# Side-chain swaps in a minibinder for SufC

The target is the Fe-S cluster assembly ATPase SufC from Ezakiella.

Target sequence: MLLKLENISASIEDKEILKGINLDVKPGEVHVVMGPNGSGKSTLANVIMNTGGYTVTNGKITFKGEDVTDEGPEKRGRMGMFMSYQNPVDIPGVTLENFIRASMKARDKEVGFFELRDKMDAVMEELHMDPSYKDRYVNVGFSGGEKKKSEILQLLMLEPELAILDETDSGLDVDAIDVVGRGIEKFRERDNSSLIVITHHHEILRHVYSDYVHVIMDGKLVKTGTEDLMQRIDAEGFGFLRG

Starting minibinder: MSEKFKERLEILLKVVREEEPDFSEEKAEEFMEGAEKRGIDPDSKEFNLLAKNFLADKLGDPKLAEKIMKKYIKKVQ

Predicted starting complex, target first:
């Protein structure tokens, strides 16, 4: 088992958002999490990574056989987790290259100076990203599309065992969907790659075969299925799950 | 900013200003806010590496940045 959530409840500012979530992710699996706005989808991503200021009020999170429930995002990152954010933030004063170098070093993935730049150039070419962006501050002055490419670059450079892609930002343009989709395809070429994709819509998922589809409503996982469930949600929305 | 990041900002500014008295609080605050919003633990190895890179960039002196970060880490412990 790569990731295991056992009866996870989580709150922010005394409001309970997740209400007894159970989720099992095996190595190499692709899990899709869907649900209406306000269902707790993004909260789930943040709770798994221990970001966003959420408090786990019940349950246990196990990653690679280790209880990480109380561990911060750095420890989870060293163990092989990565999360992309729906609203990537700027880090003034830190170049994109230096940010990636620091992130790799913190994960015990040291590379030579020129080796890192060569690998970045190769990945940036695949993403149609100007290599001069290596020397720019993280996301400062980037367009929304360039910020998304920056996040996918980080995913492909860090090569995590589990990637959590939070794509709940409705109104993603066609270019952002394409960047994420191609990034997922490239990430999945490695044998040791597991994925959680969190989305309102399945358009990004045309680029990936999903092993499981989970529907979250009002902070609870109300249904788990496969591709057929996803196709039904795409055709009919979430109404059939409310009874 | 969280109280933890505010405390770390104050410590960083104090140590930097021993070497560069006019160091910008605004630039340090922008860096700290970016790191916090990115989910970086201010007590982590990753944060210390990013802070060193930030100082090296703003001071134009990687050796001075390393000296400052050694003092910063000692004060945080």
């Amino acid at each position: 088992m790569l990731l295991k959530l056992e009866n996870i409840s989580a709150s922010i500012e005394d409001k309970e958002i997740l209400k007894g979530i159970n989720l099992d992710v095996k190595p190499g699996e692709v899990h899709v999490v869907m649900g209406p706005n306000g269902s707790g989808k993004s909260t789930l991503a943040n709770v798994i990574m221990n970001t966003g200021g959420y408090t786990v009020t019940n349950g246990k999170i196990t990653f690679k056989g280790e209880d990480v429930t109380d561990e911060g995002p750095e420890k989870r990152g060293r163990m092989g987790m990565f999360m992309s954010y729906q609203n990537p933030v700027d880090i003034p004063g830190v170049t994109l290259e230096n940010f990636i170098r620091a992130s790799m070093k913190a994960r015990d993935k040291e590379v030579g100076f020129f080796e890192l730049r060569d690998k970045m150039d190769a990945v940036m070419e695949e993403l149609h990203m100007d290599p001069s962006y290596k020397d720019r501050y993280v996301n400062v002055g980037f367009s929304g599309g360039e910020k998304k490419k920056s996040e996918i670059l980080q995913l492909l450079m860090l090569e995590p065992e589990l990637a959590i892609l939070d794509e709940t930002d409705s109104g993603l343009d066609v270019d952002a969907i394409d960047v994420v989709g191609r990034g997922i395809e490239k990430f999945r070429e490695r044998d040791n790659s597991s994925l959680i994709v969190i989305t309102h819509h399945h358009e990004i998922l045309r680029h990936v075969y999903s092993d499981y589809v989970h529907v979250i409503m009002d902070g609870k996982l109300v249904k788990t299925g496969t591709e057929d469930l996803m196709q039904r949600i795409d055709a009919e929305g979430f109404g059939f799950l409310r009874g | 900013m969280s109280e933890k990041f505010k405390e770390r900002l104050e410590i960083l500014l104090k140590v930097v200003r021993e070497e560069e008295p006019d160091f910008s609080e605004e630039k340090a605050e922008e860096f700290m806010e970016g790191a916090e919003k990115r989910g970086i633990d201010p007590d982590s190895k990753e944060f210390n590496l990013l802070a060193k890179n930030f100082l090296a960039d703003k001071l134009g002196d990687p050796k001075l940045a390393e000296k400052i970060m050694k003092k910063y880490i000692k004060k945080v412990q």

Every structure here is a prediction, and every statement about binding is inferred from those predictions rather than measured.

## What does F31R+F54L do to the starting design?

It brings a large predicted loss against the starting design, which remains the reference. Binder F31 normally rests against target I91 and V94, and binder F54 against target G93, but the new design cannot be placed reliably. A charged arginine may suit that nonpolar patch poorly, though the leucine could also be responsible.

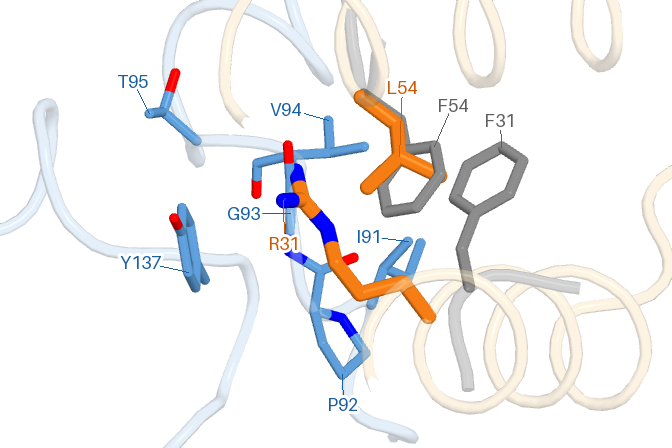
F31R+F54L laid onto the earlier pose near target I91, G93 and V94, with old side chains gray, new ones orange and target residues blue. In every panel, a dashed line is a polar contact in that particular model; the description keeps to bonds found in a majority of the models.

## How does S2T+K37R fare?

This design is far more likely to bind, by the model, and becomes the reference. In helix 2, binder K37 lay against target V89; R37 instead meets target Y85 and hydrogen-bonds to the backbone of N87, a role suited to arginine's many donor groups. Binder T2 reaches target P73, where serine had no steady partner. The pose also shifts, taking binder R38 from target V89 and I91 toward F82 and M83. Neither swap can be credited alone.

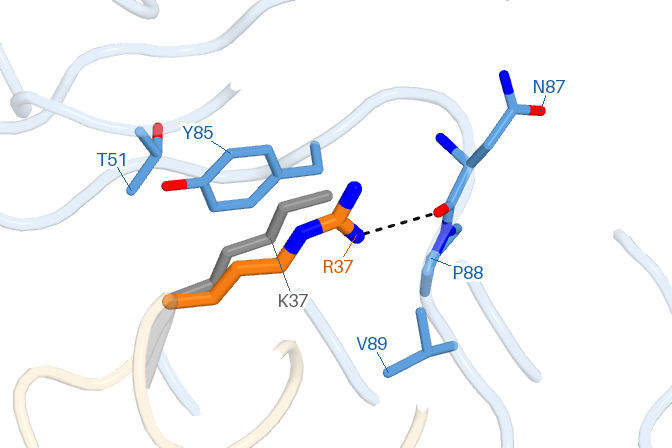
K37R near target Y85, N87 and V89, with the old binder laid onto the new pose.

## What follows from G34F?

G34F is predicted to be deleterious and is dropped. The helix 2 glycine only grazes target V89, I91 and F99, whereas phenylalanine presses against them and Y85. However, binder R37 loses its hydrogen bond to target N87, so the ring's bulk may disturb a more valuable contact.

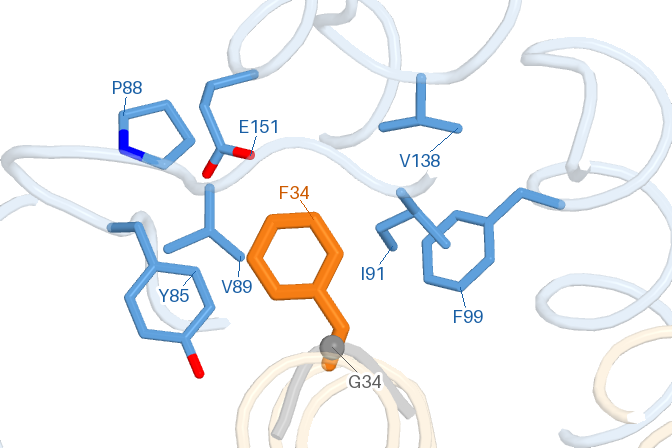
G34F beside target Y85, V89, I91 and F99.

## What happens with I40Q+L50W?

The result is a large predicted loss, with no dependable pose. In the reference, binder loop residue I40 covers target F99, A102 and S103, while L50 in helix 3 covers V94, N98 and A102. Glutamine may be too polar for this largely nonpolar surface, or tryptophan too large.

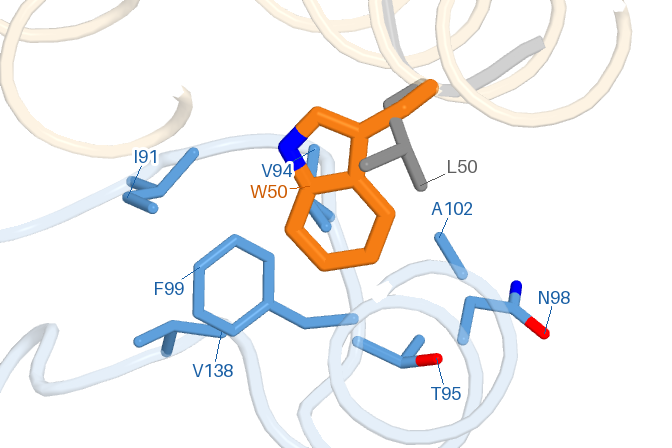
L50W laid onto the earlier pose near target V94, N98, F99 and A102.

## What is the effect of R38Y?

The swap is predicted to be neutral, so the reference stays. Binder R38, in helix 2, lies against target F82 and F99, forms a salt bridge with E151, and hydrogen-bonds to Q154 and the M83 backbone. Tyrosine keeps the aromatic neighbors, adds Y85 and hydrogen-bonds to E151, while its backbone bonds to target R107. Positive charge appears dispensable here.

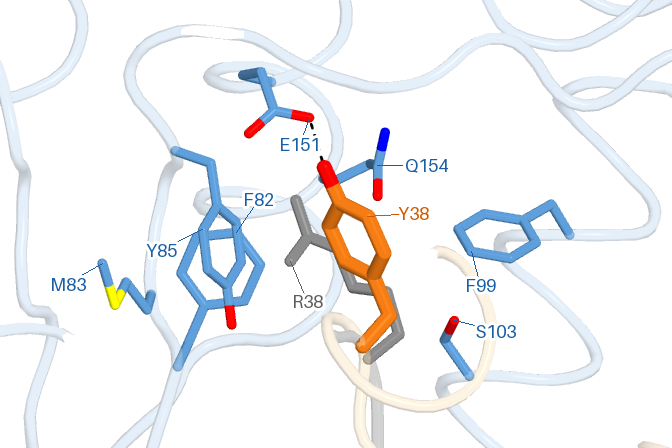
R38Y among target F82, Y85, F99, E151 and Q154.

## Where does R38L+E46D lead?

It leads to a large predicted loss and is set aside. Binder L38 touches target F99 and Q154, but its side chain cannot make arginine's polar bonds. In helix 3, binder D46 gains a salt bridge with target K105 while losing glutamate's contact with A102. Either lost interaction could matter.

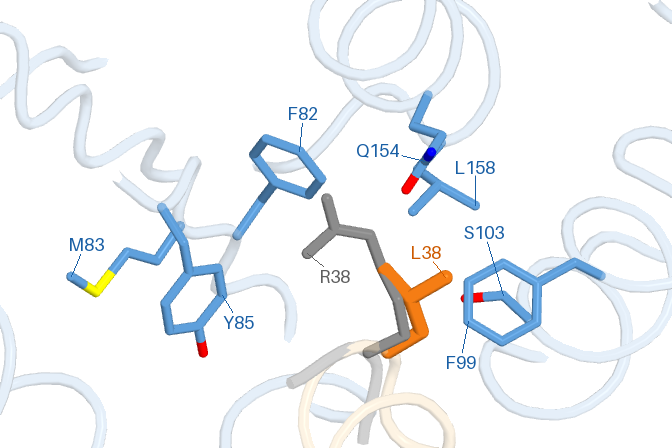
R38L near target F82, F99, S103 and Q154.

## How does the model respond to N53D?

It finds the design much less likely to bind and gives no trustworthy pose. Binder N53, in helix 3, only brushes target G93 and N98, so its contacts do not explain the size of the effect. A negative charge may be costly this close to the interface.

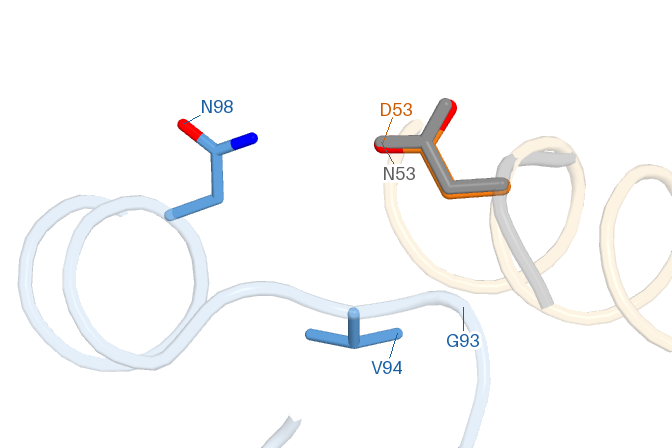
N53D laid onto the earlier pose beside target G93, V94 and N98.

## What comes of L9M+R37K?

The pair is predicted to be strongly deleterious. Binder K37 returns to target V89, giving up Y85 and N87, and the pose shifts back toward the starting contacts. Binder position 9, in helix 1, has no steady target partner as either residue. Since T2 is still present, this suggests that R37 drove the earlier gain, though L9M could act indirectly. The reference keeps arginine.

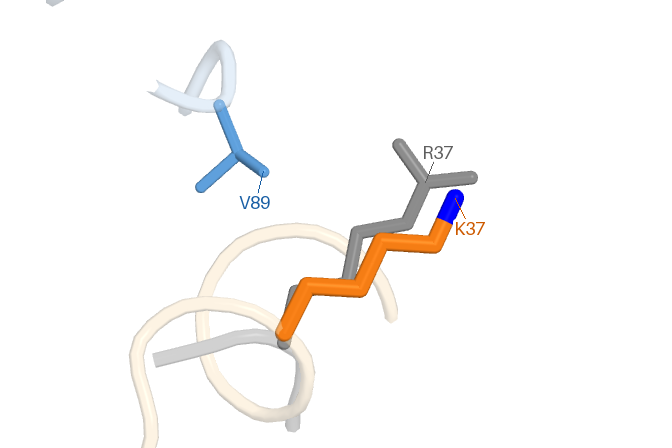
R37K near target V89, with the old binder laid onto the new pose.

## What does F31Y+E36R change?

Predicted binding is about the same, and neither swap is kept. Binder Y31 only skims target I91, where phenylalanine sat firmly. Binder E36, in helix 2, touches target T51 and P73; R36 keeps P73 and forms a salt bridge with E74. The new charge pair and the looser ring contact may offset each other.

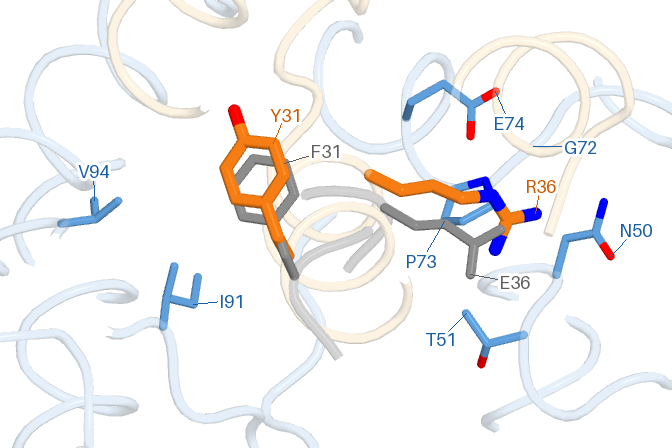
F31Y+E36R with target T51, P73, E74 and I91.

## And what about E36K?

Lysine gives a large predicted loss. The model no longer settles on a pose, so nothing clearly replaces binder E36 against target T51 and P73. Positive charge alone is a poor explanation, because arginine is tolerated here alongside F31Y. The contacts leave the difference unexplained.

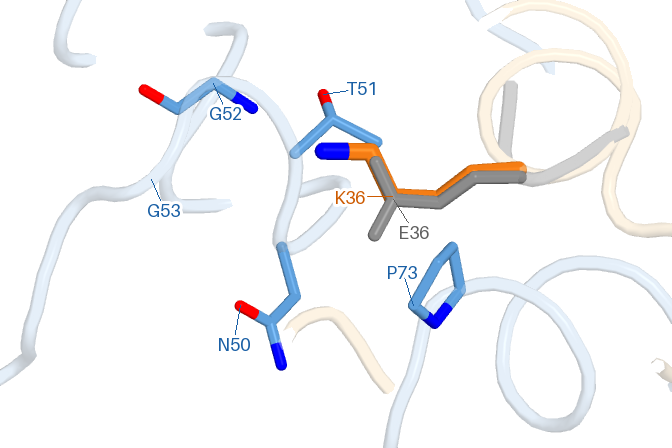
E36K laid onto the earlier pose near target T51 and P73.

## How does E46K turn out?

The design is far less likely to bind, by the model. Binder E46 lies against target A102 and K105, but K46 holds no steady contact and the binder adopts a different pose. Repulsion from target K105 is a plausible cause.

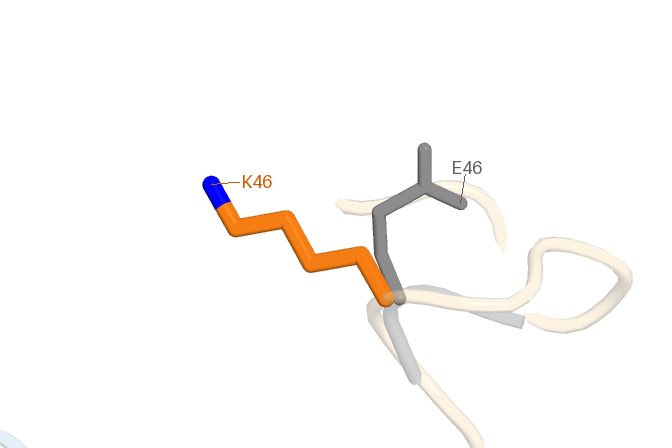
E46K with the old binder laid onto the new pose, where no target residue is close enough to be drawn.

## What is the outcome of D41L+L50Y?

A large predicted loss leaves the reference in place. Binder loop residue D41 is only in glancing contact with target E74, while binder L50 fits against target V94, N98 and A102. With both swapped, the pose is uncertain. Crowding by a ring at position 50 would fit the tryptophan design too, but neither ring is tested alone.

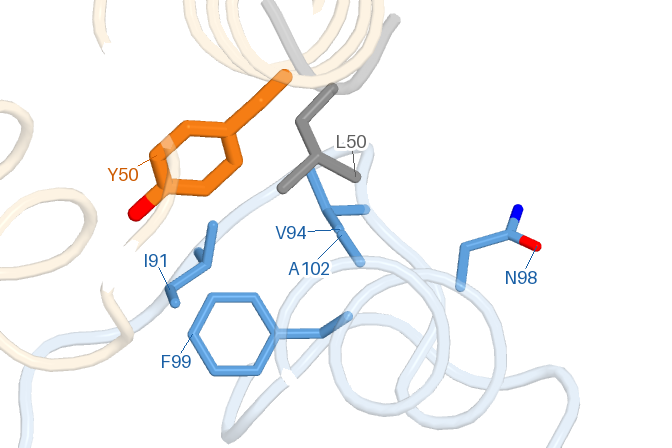
L50Y near target V94, N98, F99 and A102.

## What does the model make of R38S+D41E?

It predicts a loss, and both swaps are discarded. Binder S38 still touches target F99 and bonds through its backbone to R107, but seems too short to replace arginine's bonds to E151 and Q154. Binder E41 reaches target E74 and forms a salt bridge with R78. That bridge may not compensate, especially with a like charge beside it.

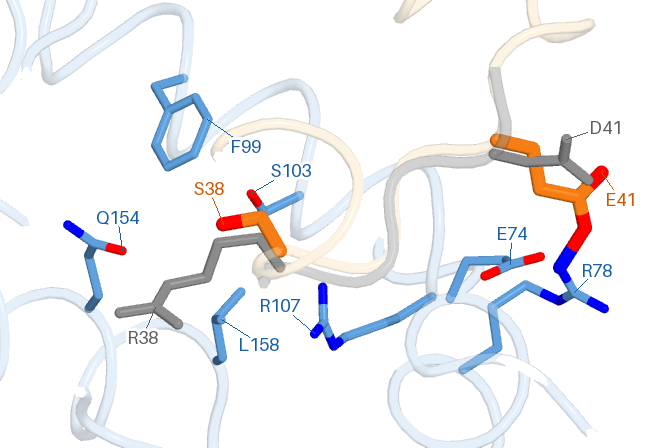
R38S+D41E with target E74, R78, F99, R107 and Q154.

## How does E36Y+I40E compare with the reference?

It is predicted to be strongly deleterious, and no reliable complex emerges. The swaps replace binder E36 beside target P73 and binder I40 beside target F99 and A102. Burying a carboxylate against those last residues would probably be costly, although the tyrosine may contribute.

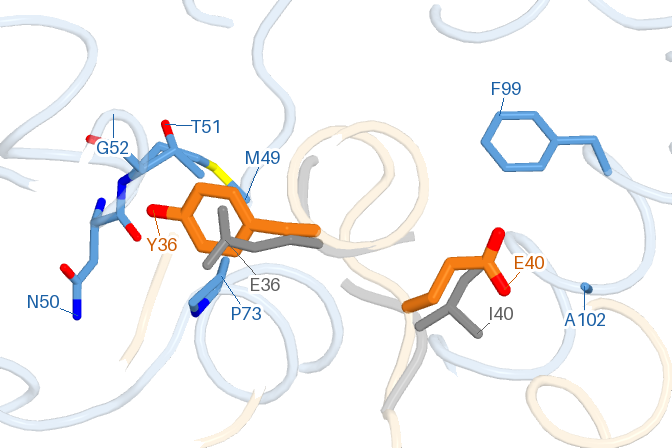
E36Y+I40E laid onto the earlier pose near target T51, P73, F99 and A102.

## What happens with R38N?

R38N brings a predicted gain and becomes the reference. Binder N38 gives up target F82, M83 and E151, but keeps F99 and the hydrogen bond to Q154. It adds a hydrogen bond to target S103 and a backbone bond to R107, while the backbone of binder R37 now bonds to target Y85. A compact amide, able to both donate and accept, seems well matched to these polar neighbors.

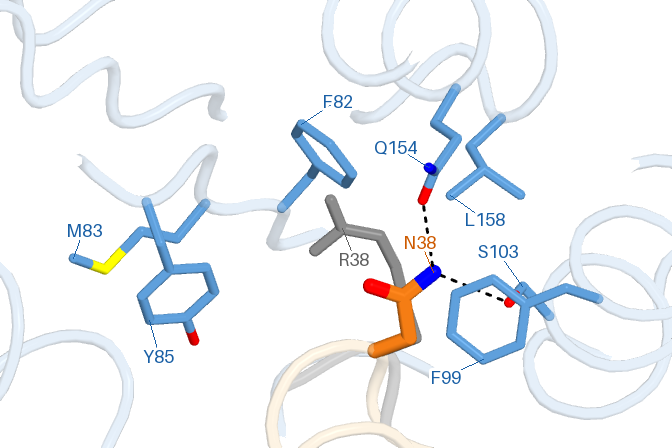
R38N among target F82, F99, S103 and Q154.

## What is the result of F5Y+N38Q?

The design is more likely to bind, by the model, and both swaps are carried forward. In helix 1, binder Y5 settles against target P73, which phenylalanine only grazed. Binder Q38 preserves asparagine's hydrogen bonds and, being longer, also nestles against target S103. Either closer fit could account for the gain.

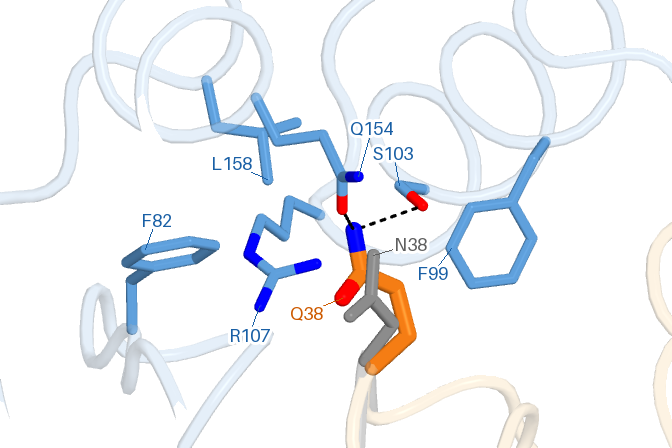
N38Q beside target F99, S103, R107 and Q154.

## What does E36Q+L50H do?

It gives a large predicted loss, with no well-defined pose, so the reference stands. Binder E36 had contacted target P73, and binder L50 had covered target V94, N98, F99 and A102. A polar ring may replace leucine poorly there, but the change at position 36 could matter as well.

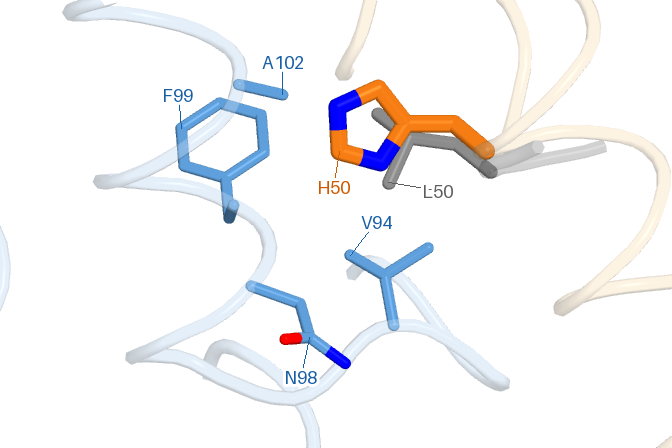
L50H near target V94, N98, F99 and A102.

## Which design is best overall?

The F5Y+N38Q design is, carrying S2T+F5Y+K37R+R38Q relative to the start. It shows a large predicted gain over the starting design, and its interface is modelled with confidence.

Final sequence: MTEKYKERLEILLKVVREEEPDFSEEKAEEFMEGAERQGIDPDSKEFNLLAKNFLADKLGDPKLAEKIMKKYIKKVQ

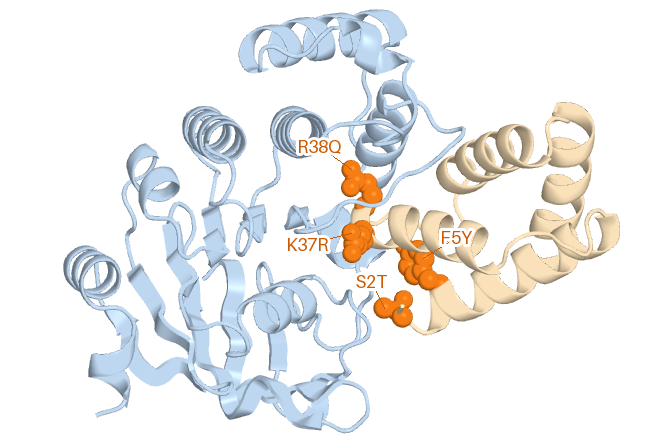
The final complex, with the target pale blue, the binder pale orange and side chains that differ from the start as orange spheres.

## What does SufC want from a binder?

The predictions favor arginine at binder position 37, against target Y85 and the N87 backbone, and an amide at position 38, hydrogen-bonding to target S103 and Q154. They also favor keeping nonpolar binder I40 and L50 over target F99 and A102, and F31 against target I91, although swaps at these positions only come in pairs.

Around that center, the favored design places binder Y5 and E36 against target P73, binder K4 in a salt bridge with target E74, binder E46 beside target K105, and binder D57 and K58 against target P92.

In the binder, the predictions argue against a bulky ring at position 34, lysine at 36, 37 or 46, and aspartate at 53. With less certainty, they disfavor polar residues at 40, rings at 50, and leucine or serine at 38. Extra contacts or a new salt bridge do not by themselves ensure a predicted gain.